Student: How does a binder grip a largely greasy helical surface with charges around its rim? That is the site on the HptB-dependent secretion and biofilm anti anti-sigma factor from Marinagarivorans.

The target sequence is: MIVEERENGKFILVLDDVFDFKRVEEFRACYEGISLEKSKEVSIDFTHTRYMDSSALGMLLNVKNYFKSSSATIKIVSVNEQIRKILTISRFDQRFVIE

The starting minibinder is: MSVVEKFEEIYERLNKADGKNKGKNAFEGMKQFFELLIENRDDLSKKEARELRKIFRELAKQMQKEYGDSKDEAIKFAKIIADIIIDILDDLIQ

Co-folded model of the target and the binder:
């Protein structure tokens, strides 16, 4: 997975095909590399993500908590239908901007 | 078998786990509970959801007693998943 910096404090964290507990350290390294001072928006990009398990929900809450002290908005973007269902049932649409 | 019976099997397997494997089993068990709940959510009656919440709350209490101060990241995620499952079951009951 990779982090792409855009204009105006936007950062995009691009996930791989599978987002599960095996990726927890890589995911943490990615978002901890984002400047808390520069970031205004961090999008977690699921464009290439085919599958996630329930541990992915904990990973998403961890990134939100990491940016809690900053003004950054954490977005979840480009989820497939199956992942969107999981996020909605888990009330993640109340915690994240999901696009 | 019924959804409640499938949950009870997972519960019994976790209660039989001993020693160093309990933390791994708790994490895997919570993931299995979540998957089973998502798969069967639309077919659960309110009565079944209340039965599941009772079973799950007992399991969550046992996990807190056994692993409440653990620094293991898998255990921490098991607790997070448990909280999410409670929210889903509460929604089904309401």
């Amino acid at each position: 997975m990779i982090v792409e910096e855009r204009e105006n404090g936007k950062f995009i964290l691009v996930l791989d095909d599978v987002f599960d507990f095996k990726r927890v350290e890589e995911f943490r390294a990615c978002y901890e590399g984002i400047s808390l001072e520069k970031s205004k928006e961090v999008s977690i990009d699921f464009t290439h993500t085919r599958y996630m398990d329930s541990s992915a929900l904990g990973m998403l809450l961890n990134v939100k908590n990491y940016f809690k002290s900053s003004s950054a908005t954490i977005k979840i973007v480009s989820v497939n239908e199956q992942i969107r269902k999981i996020l909605t049932i888990s009330r993640f649409d109340q915690r994240f901007v999901i696009e | 078998m019924s959804v409640v019976e499938k949950f009870e099997e997972i519960y019994e397997r976790l209660n039989k786990a001993d020693g160093k494997n309990k933390g791994k089993n708790a994490f895997e068990g919570m993931k299995q509970f979540f998957e089973l709940l998502i798969e069967n959510r639309d077919d659960l009656s309110k009565k079944e959801a209340r039965e599941l919440r009772k079973i799950f709350r007992e399991l969550a209490k046992q996990m807190q007693k056994e692993y409440g101060d653990s620094k293991d990241e898998a255990i921490k995620f098991a607790k997070i998943i448990a909280d999410i499952i409670i929210d889903i079951l509460d929604d089904l009951i309401q």

Tutor: It uses its second and fourth helices, covering nonpolar side chains and pairing with the charges. All the structures and binding effects we discuss are computer predictions, not laboratory measurements.

Student: Is it true that the binder swaps Glu35Ser/Ile84Glu would leave binding unaffected?

Tutor: No, predicted binding drops. Position 35 hardly touches the target, but Ile84 lies against target Leu57, Ser90 and Phe92. Glutamate trades that packing for a salt bridge to target Arg95, probably a poor exchange beside a greasy patch. Binder Asp87 also loses target Arg91.

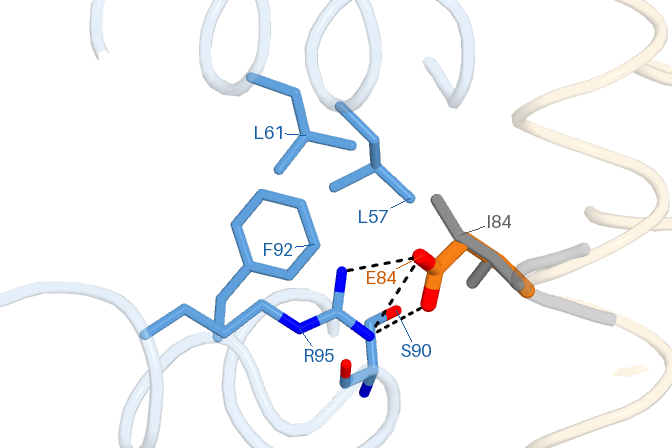
Ile84Glu near target Leu57, Phe92 and Arg95, with the old side chain gray, the new orange and target residues blue. Dashes in these pictures mark polar contacts in a single prediction; the text goes by what most predictions agree on, which may be fewer bonds.

Student: Does the binder attach better after Ile84Val/Asp91Glu?

Tutor: No, it is predicted to attach less well. The shorter valine no longer reaches target Phe92, and Glu91 loses aspartate's salt bridge to target Arg91. Either swap could be responsible.

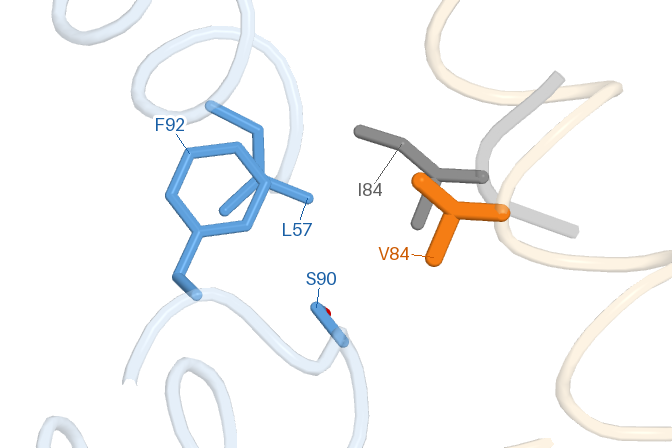
Ile84Val beside target Leu57, Ser90 and Phe92.

Student: Does Ile38Ser/Arg41Tyr retain less affinity than the baseline?

Tutor: No, it is predicted to hold more, and becomes the baseline. On the second helix, Ser38 only grazes target Ile89, while Tyr41 takes over arginine's contact there and binder Phe34 joins in. A ring may cover isoleucine better than a charged chain does. Binder Asp87 again loses target Arg91, so that link seems dispensable.

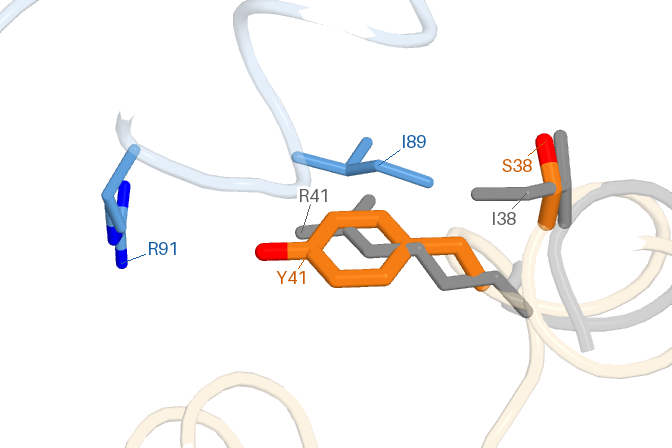
Ile38Ser/Arg41Tyr beside target Ile89 and Arg91.

Student: Would Lys31Ser/Phe34Trp/Glu35Lys/Asp91Ser leave binding unchanged?

Tutor: No, predicted binding falls sharply. Salt bridges to target Asp53 and Arg91 both vanish. Ser31 and Trp34 gain hydrogen bonds to target Ser54 and Ser90, respectively, which apparently cannot compensate. Position 35 has no lasting contact either way.

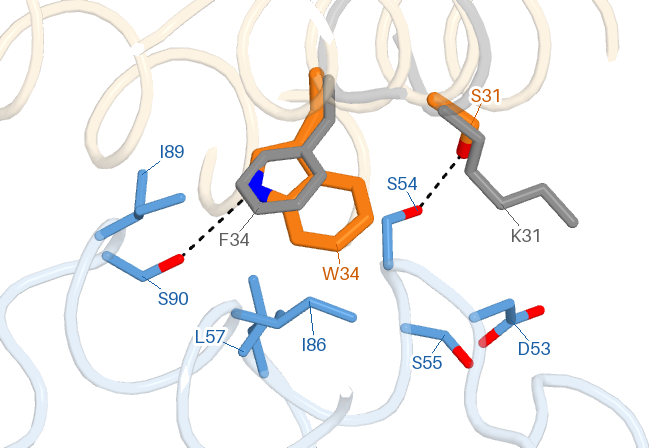
Phe34Trp/Lys31Ser near target Asp53, Ser54, Leu57 and Ser90.

Student: Is attachment better after Lys31Thr/Ser38Gln/Tyr41Val/Ile81Ala?

Tutor: No, it is predicted to be far weaker, with no reliable bound arrangement. The original side chains at 31, 41 and 81 meet target Asp53, Ile89 and Ser54, so shortening all three plausibly removes too much support.

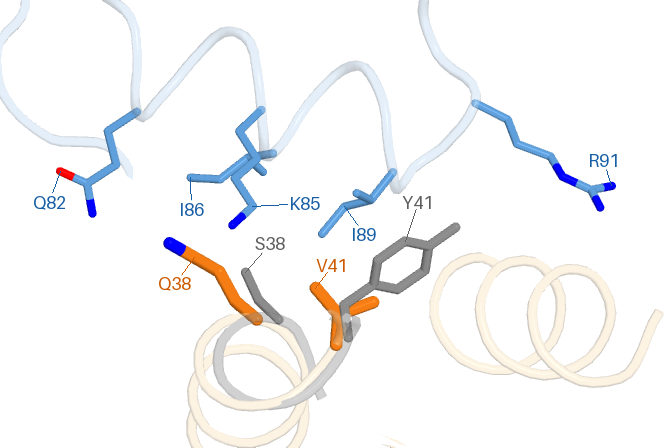
Ser38Gln/Tyr41Val near target Lys85, Ile86 and Ile89.

Student: Does Phe27Leu/Tyr41Phe/Ala74Val/Ile88Arg retain less affinity?

Tutor: No, about the same is predicted, so the baseline stays. Leu27 and Val74 still touch target Phe21, and Phe41 covers target Ile89, suggesting tyrosine's hydroxyl is optional. Arg88 hydrogen-bonds to that isoleucine's backbone but approaches the positive target Arg91, perhaps cancelling the benefit.

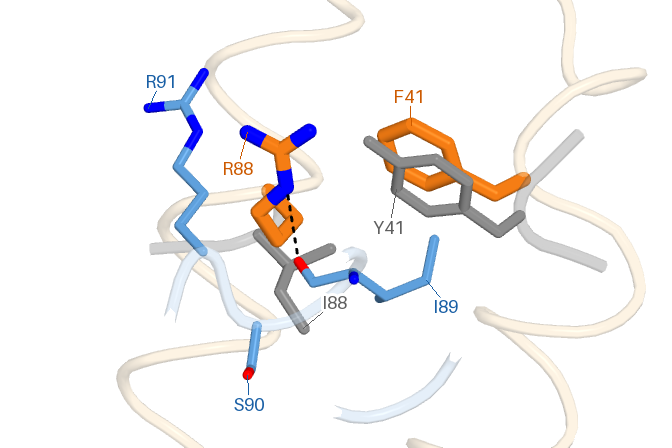
Ile88Arg/Tyr41Phe beside target Ile89, Ser90 and Arg91.

Student: Is it true that Phe77Leu/Asp91Pro would leave binding unaffected?

Tutor: No, predicted binding drops steeply. Phe77, on the fourth helix, spans target Phe21, Val24, Ser55, Gly58 and Met59, whereas leucine misses the valine and serine. Proline gives up the bridge to target Arg91 and may also distort the helix end.

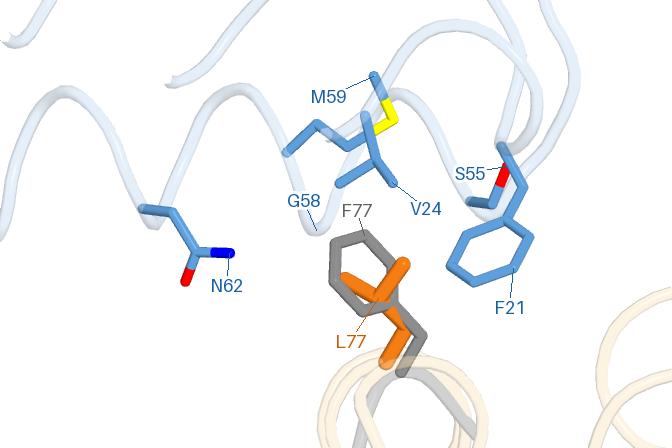
Phe77Leu among target Phe21, Val24, Ser55, Gly58 and Met59.

Student: Does the binder attach better after Glu8Gln/Phe27Leu/Leu44Ile/Phe77Tyr?

Tutor: No, the prediction is about as before, and the baseline stands. Tyr77 keeps most of the ring's packing and adds a hydrogen bond to target Asn62, while Leu27 and Tyr77 both let go of target Ser55. Positions 8 and 44 have no stable target contact.

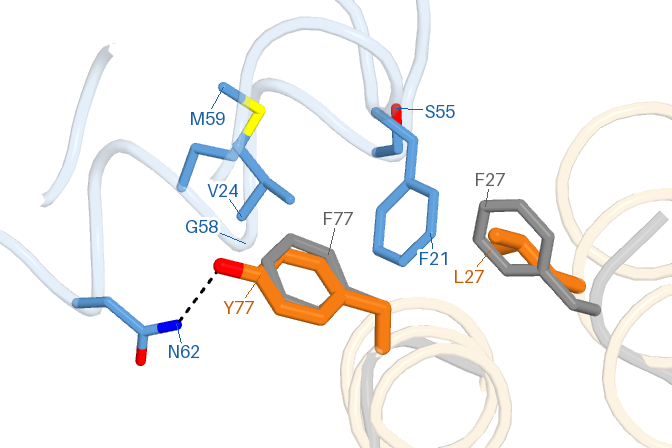
Phe77Tyr/Phe27Leu near target Phe21, Ser55 and Asn62.

Student: Does Phe27Leu/Ala74Gly/Phe77Tyr/Ile84Val hold less affinity than the baseline?

Tutor: Yes, far less is predicted. Leu27 and Tyr77 were just tolerated together, so suspicion falls on the other two. Gly74 nearly loses target Phe21 and may loosen its helix, while Val84 slips off target Leu57.

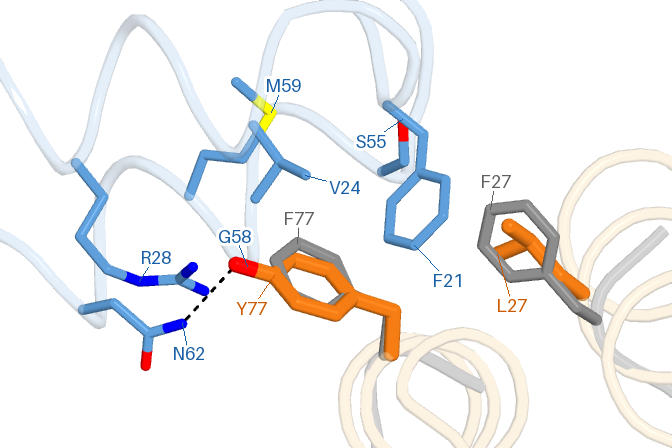
Phe77Tyr/Phe27Leu near target Phe21, Val24 and Asn62.

Student: Would Ala74His/Phe77Tyr/Ala82Leu/Asp83Asn leave binding unchanged?

Tutor: No, predicted binding rises, making this the baseline. His74 offers target Phe21 a ring in place of a methyl group, and Tyr77 bonds to target Asn62 while keeping all of phenylalanine's partners. Positions 82 and 83 make no steady target contact. Tyr77 has brought no gain in other company, so it cannot take sole credit.

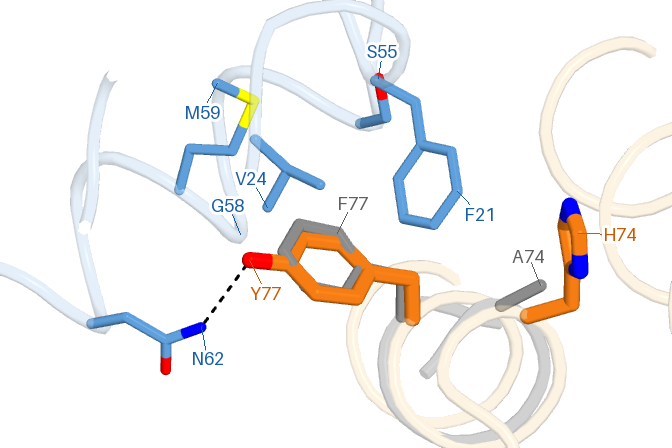
Phe77Tyr/Ala74His near target Phe21, Met59 and Asn62.

Student: Is attachment better after Lys31Tyr/Ile88Leu?

Tutor: No, it is predicted to be much poorer, and no dependable placement emerges. Tyrosine cannot replace lysine's salt bridge to target Asp53, and leucine reshapes a side chain that rested on target Ile89 and Ser90. Their shares of the loss are unclear.

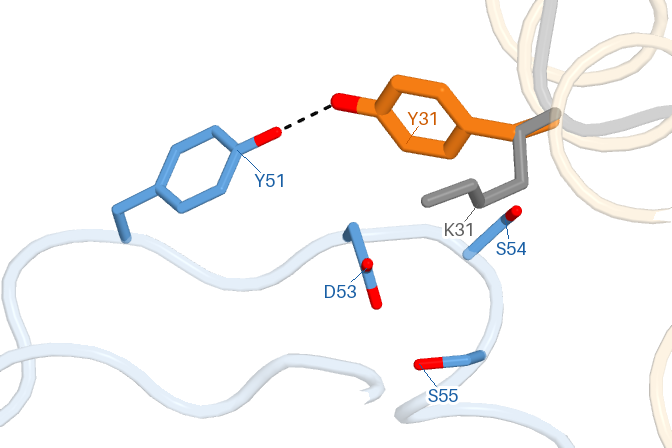
Lys31Tyr near target Tyr51, Asp53 and Ser54.

Student: Does Glu73Lys/Ile88Tyr retain less affinity?

Tutor: Yes, much less in the prediction. Glu73 pairs with target Arg28. Lysine finds target Glu25 instead, but sits close to that arginine, where repulsion is likely. Tyr88 also keeps target Ile89 but loses Ser90.

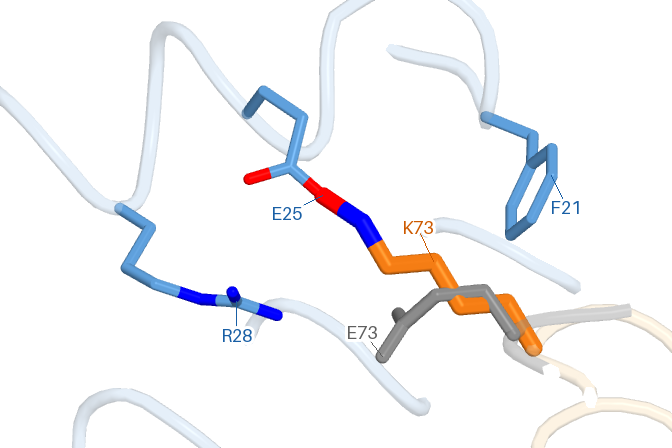
Glu73Lys near target Phe21, Glu25 and Arg28.

Student: Is it true that Phe34Ala/Ile88Val would leave binding unaffected?

Tutor: No, a large drop is predicted. Phe34 covers target Ser54, Leu57 and Ile86, whereas alanine merely brushes the serine, probably leaving a hollow. Val88 also loses target Ser90.

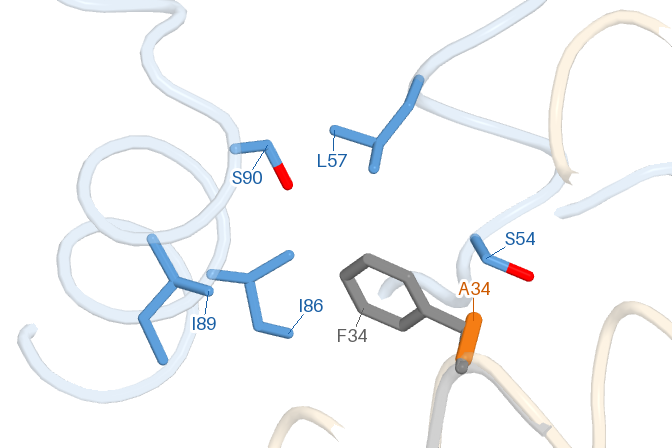
Phe34Ala near target Ser54, Leu57 and Ile86.

Student: Does the binder attach better after Ser38Ile/Phe56Met?

Tutor: Yes, it is predicted to attach better, and this becomes the baseline. Restoring Ile38 renews nonpolar packing on target Ile89, hinting that the earlier gain came despite the serine. Met56, on the third helix, has no steady target contact, though it could help indirectly.

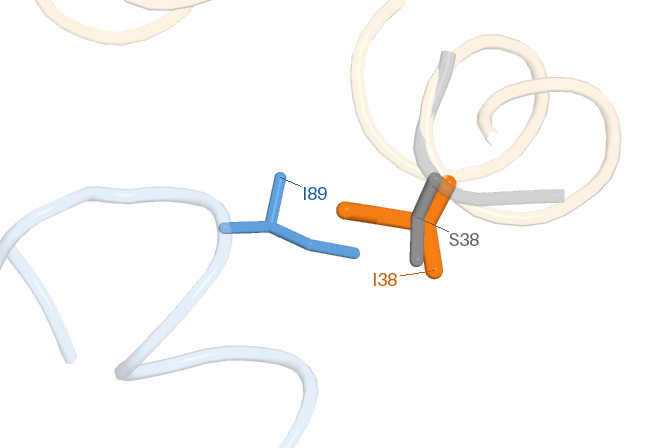
Ser38Ile beside target Ile89.

Student: Does Glu35Asp/His74Phe/Asp87Thr/Asp91Ser hold less affinity?

Tutor: Yes, less is predicted. Phe74 still meets target Phe21, and positions 35 and 87 lose only glancing contacts. The clearest change is at 91, where a salt bridge to target Arg91 becomes a probably weaker hydrogen bond.

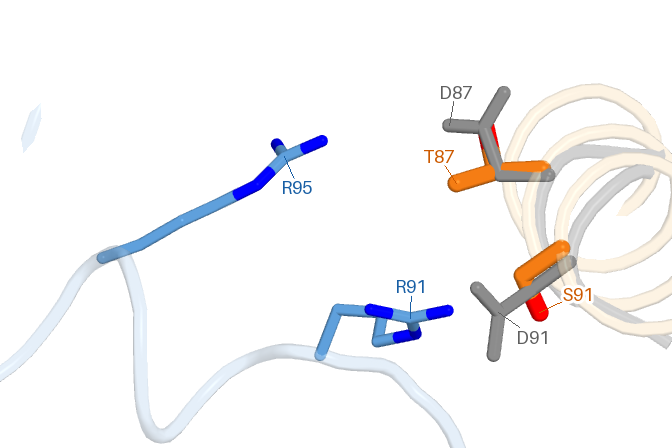
Asp91Ser/Asp87Thr near target Arg91 and Arg95.

Student: Would Lys31Gln/Asp87Glu leave binding unchanged?

Tutor: Yes, essentially unchanged in the prediction, so the baseline stays. Gln31 holds target Asp53 through a hydrogen bond, and the longer Glu87 forms a salt bridge with target Arg95. Either glutamine suffices or the new bridge offsets a loss.

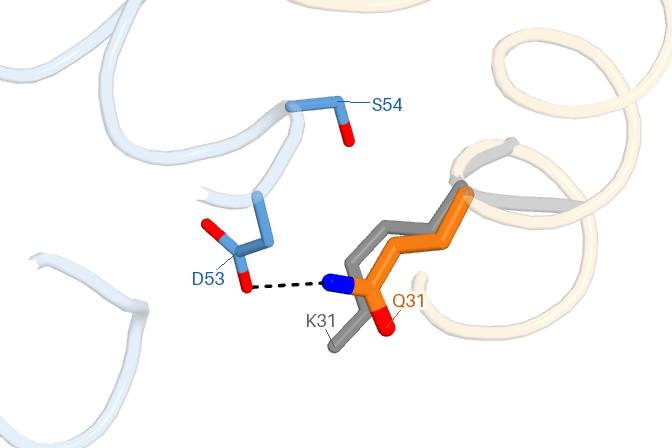
Lys31Gln near target Asp53 and Ser54.

Student: Is attachment better after Lys20Pro/Phe27Leu/Ile55Leu/Asp69Gly?

Tutor: No, it is predicted to be about as before. Leu27 again keeps target Phe21 and loses Ser55, apparently at little cost. The other three positions have no lasting target contact.

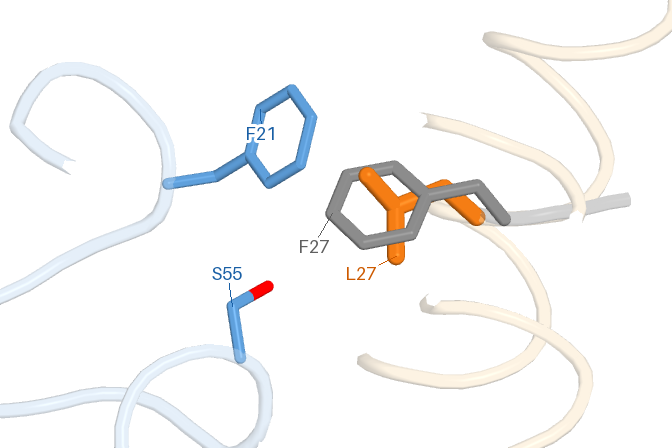
Phe27Leu beside target Phe21 and Ser55.

Student: Which design is best overall?

Tutor: The baseline carrying Arg41Tyr/Phe56Met/Ala74His/Phe77Tyr/Ala82Leu/Asp83Asn. It is predicted to bind far better than the starting design, with a confidently modelled interface.

Its sequence is: MSVVEKFEEIYERLNKADGKNKGKNAFEGMKQFFELLIENYDDLSKKEARELRKIMRELAKQMQKEYGDSKDEHIKYAKIILNIIIDILDDLIQ

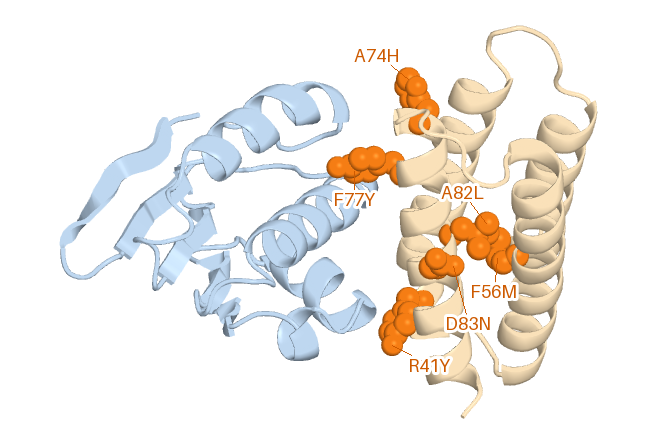
The final complex, with the target pale blue, the binder pale orange and side chains that differ from the start as orange spheres.

Student: So what does this target want from a binder?

Tutor: The predictions favor broad nonpolar coverage, although the swaps came in groups, so each position's role is inferred. On the binder's fourth helix, they favor an aromatic ring at 77 over target Phe21, Gly58 and Met59, with tyrosine also reaching Asn62. Isoleucine suits 84, against target Leu57, and 88, against target Ile89. On the second helix, they favor Phe34 over target Leu57 and Ile86, with Ile38 and a ring at 41 covering target Ile89. Positions 27 and 74, beside target Phe21, appear more flexible.

Around the rim, they favor acids at binder 73 and 91, facing target Arg28 and Arg91, and lysine or perhaps glutamine at 31 for target Asp53. They weigh against shrinking the central side chains, putting a charge at 84, reversing the charge at 73, and placing glycine at 74 or proline at 91.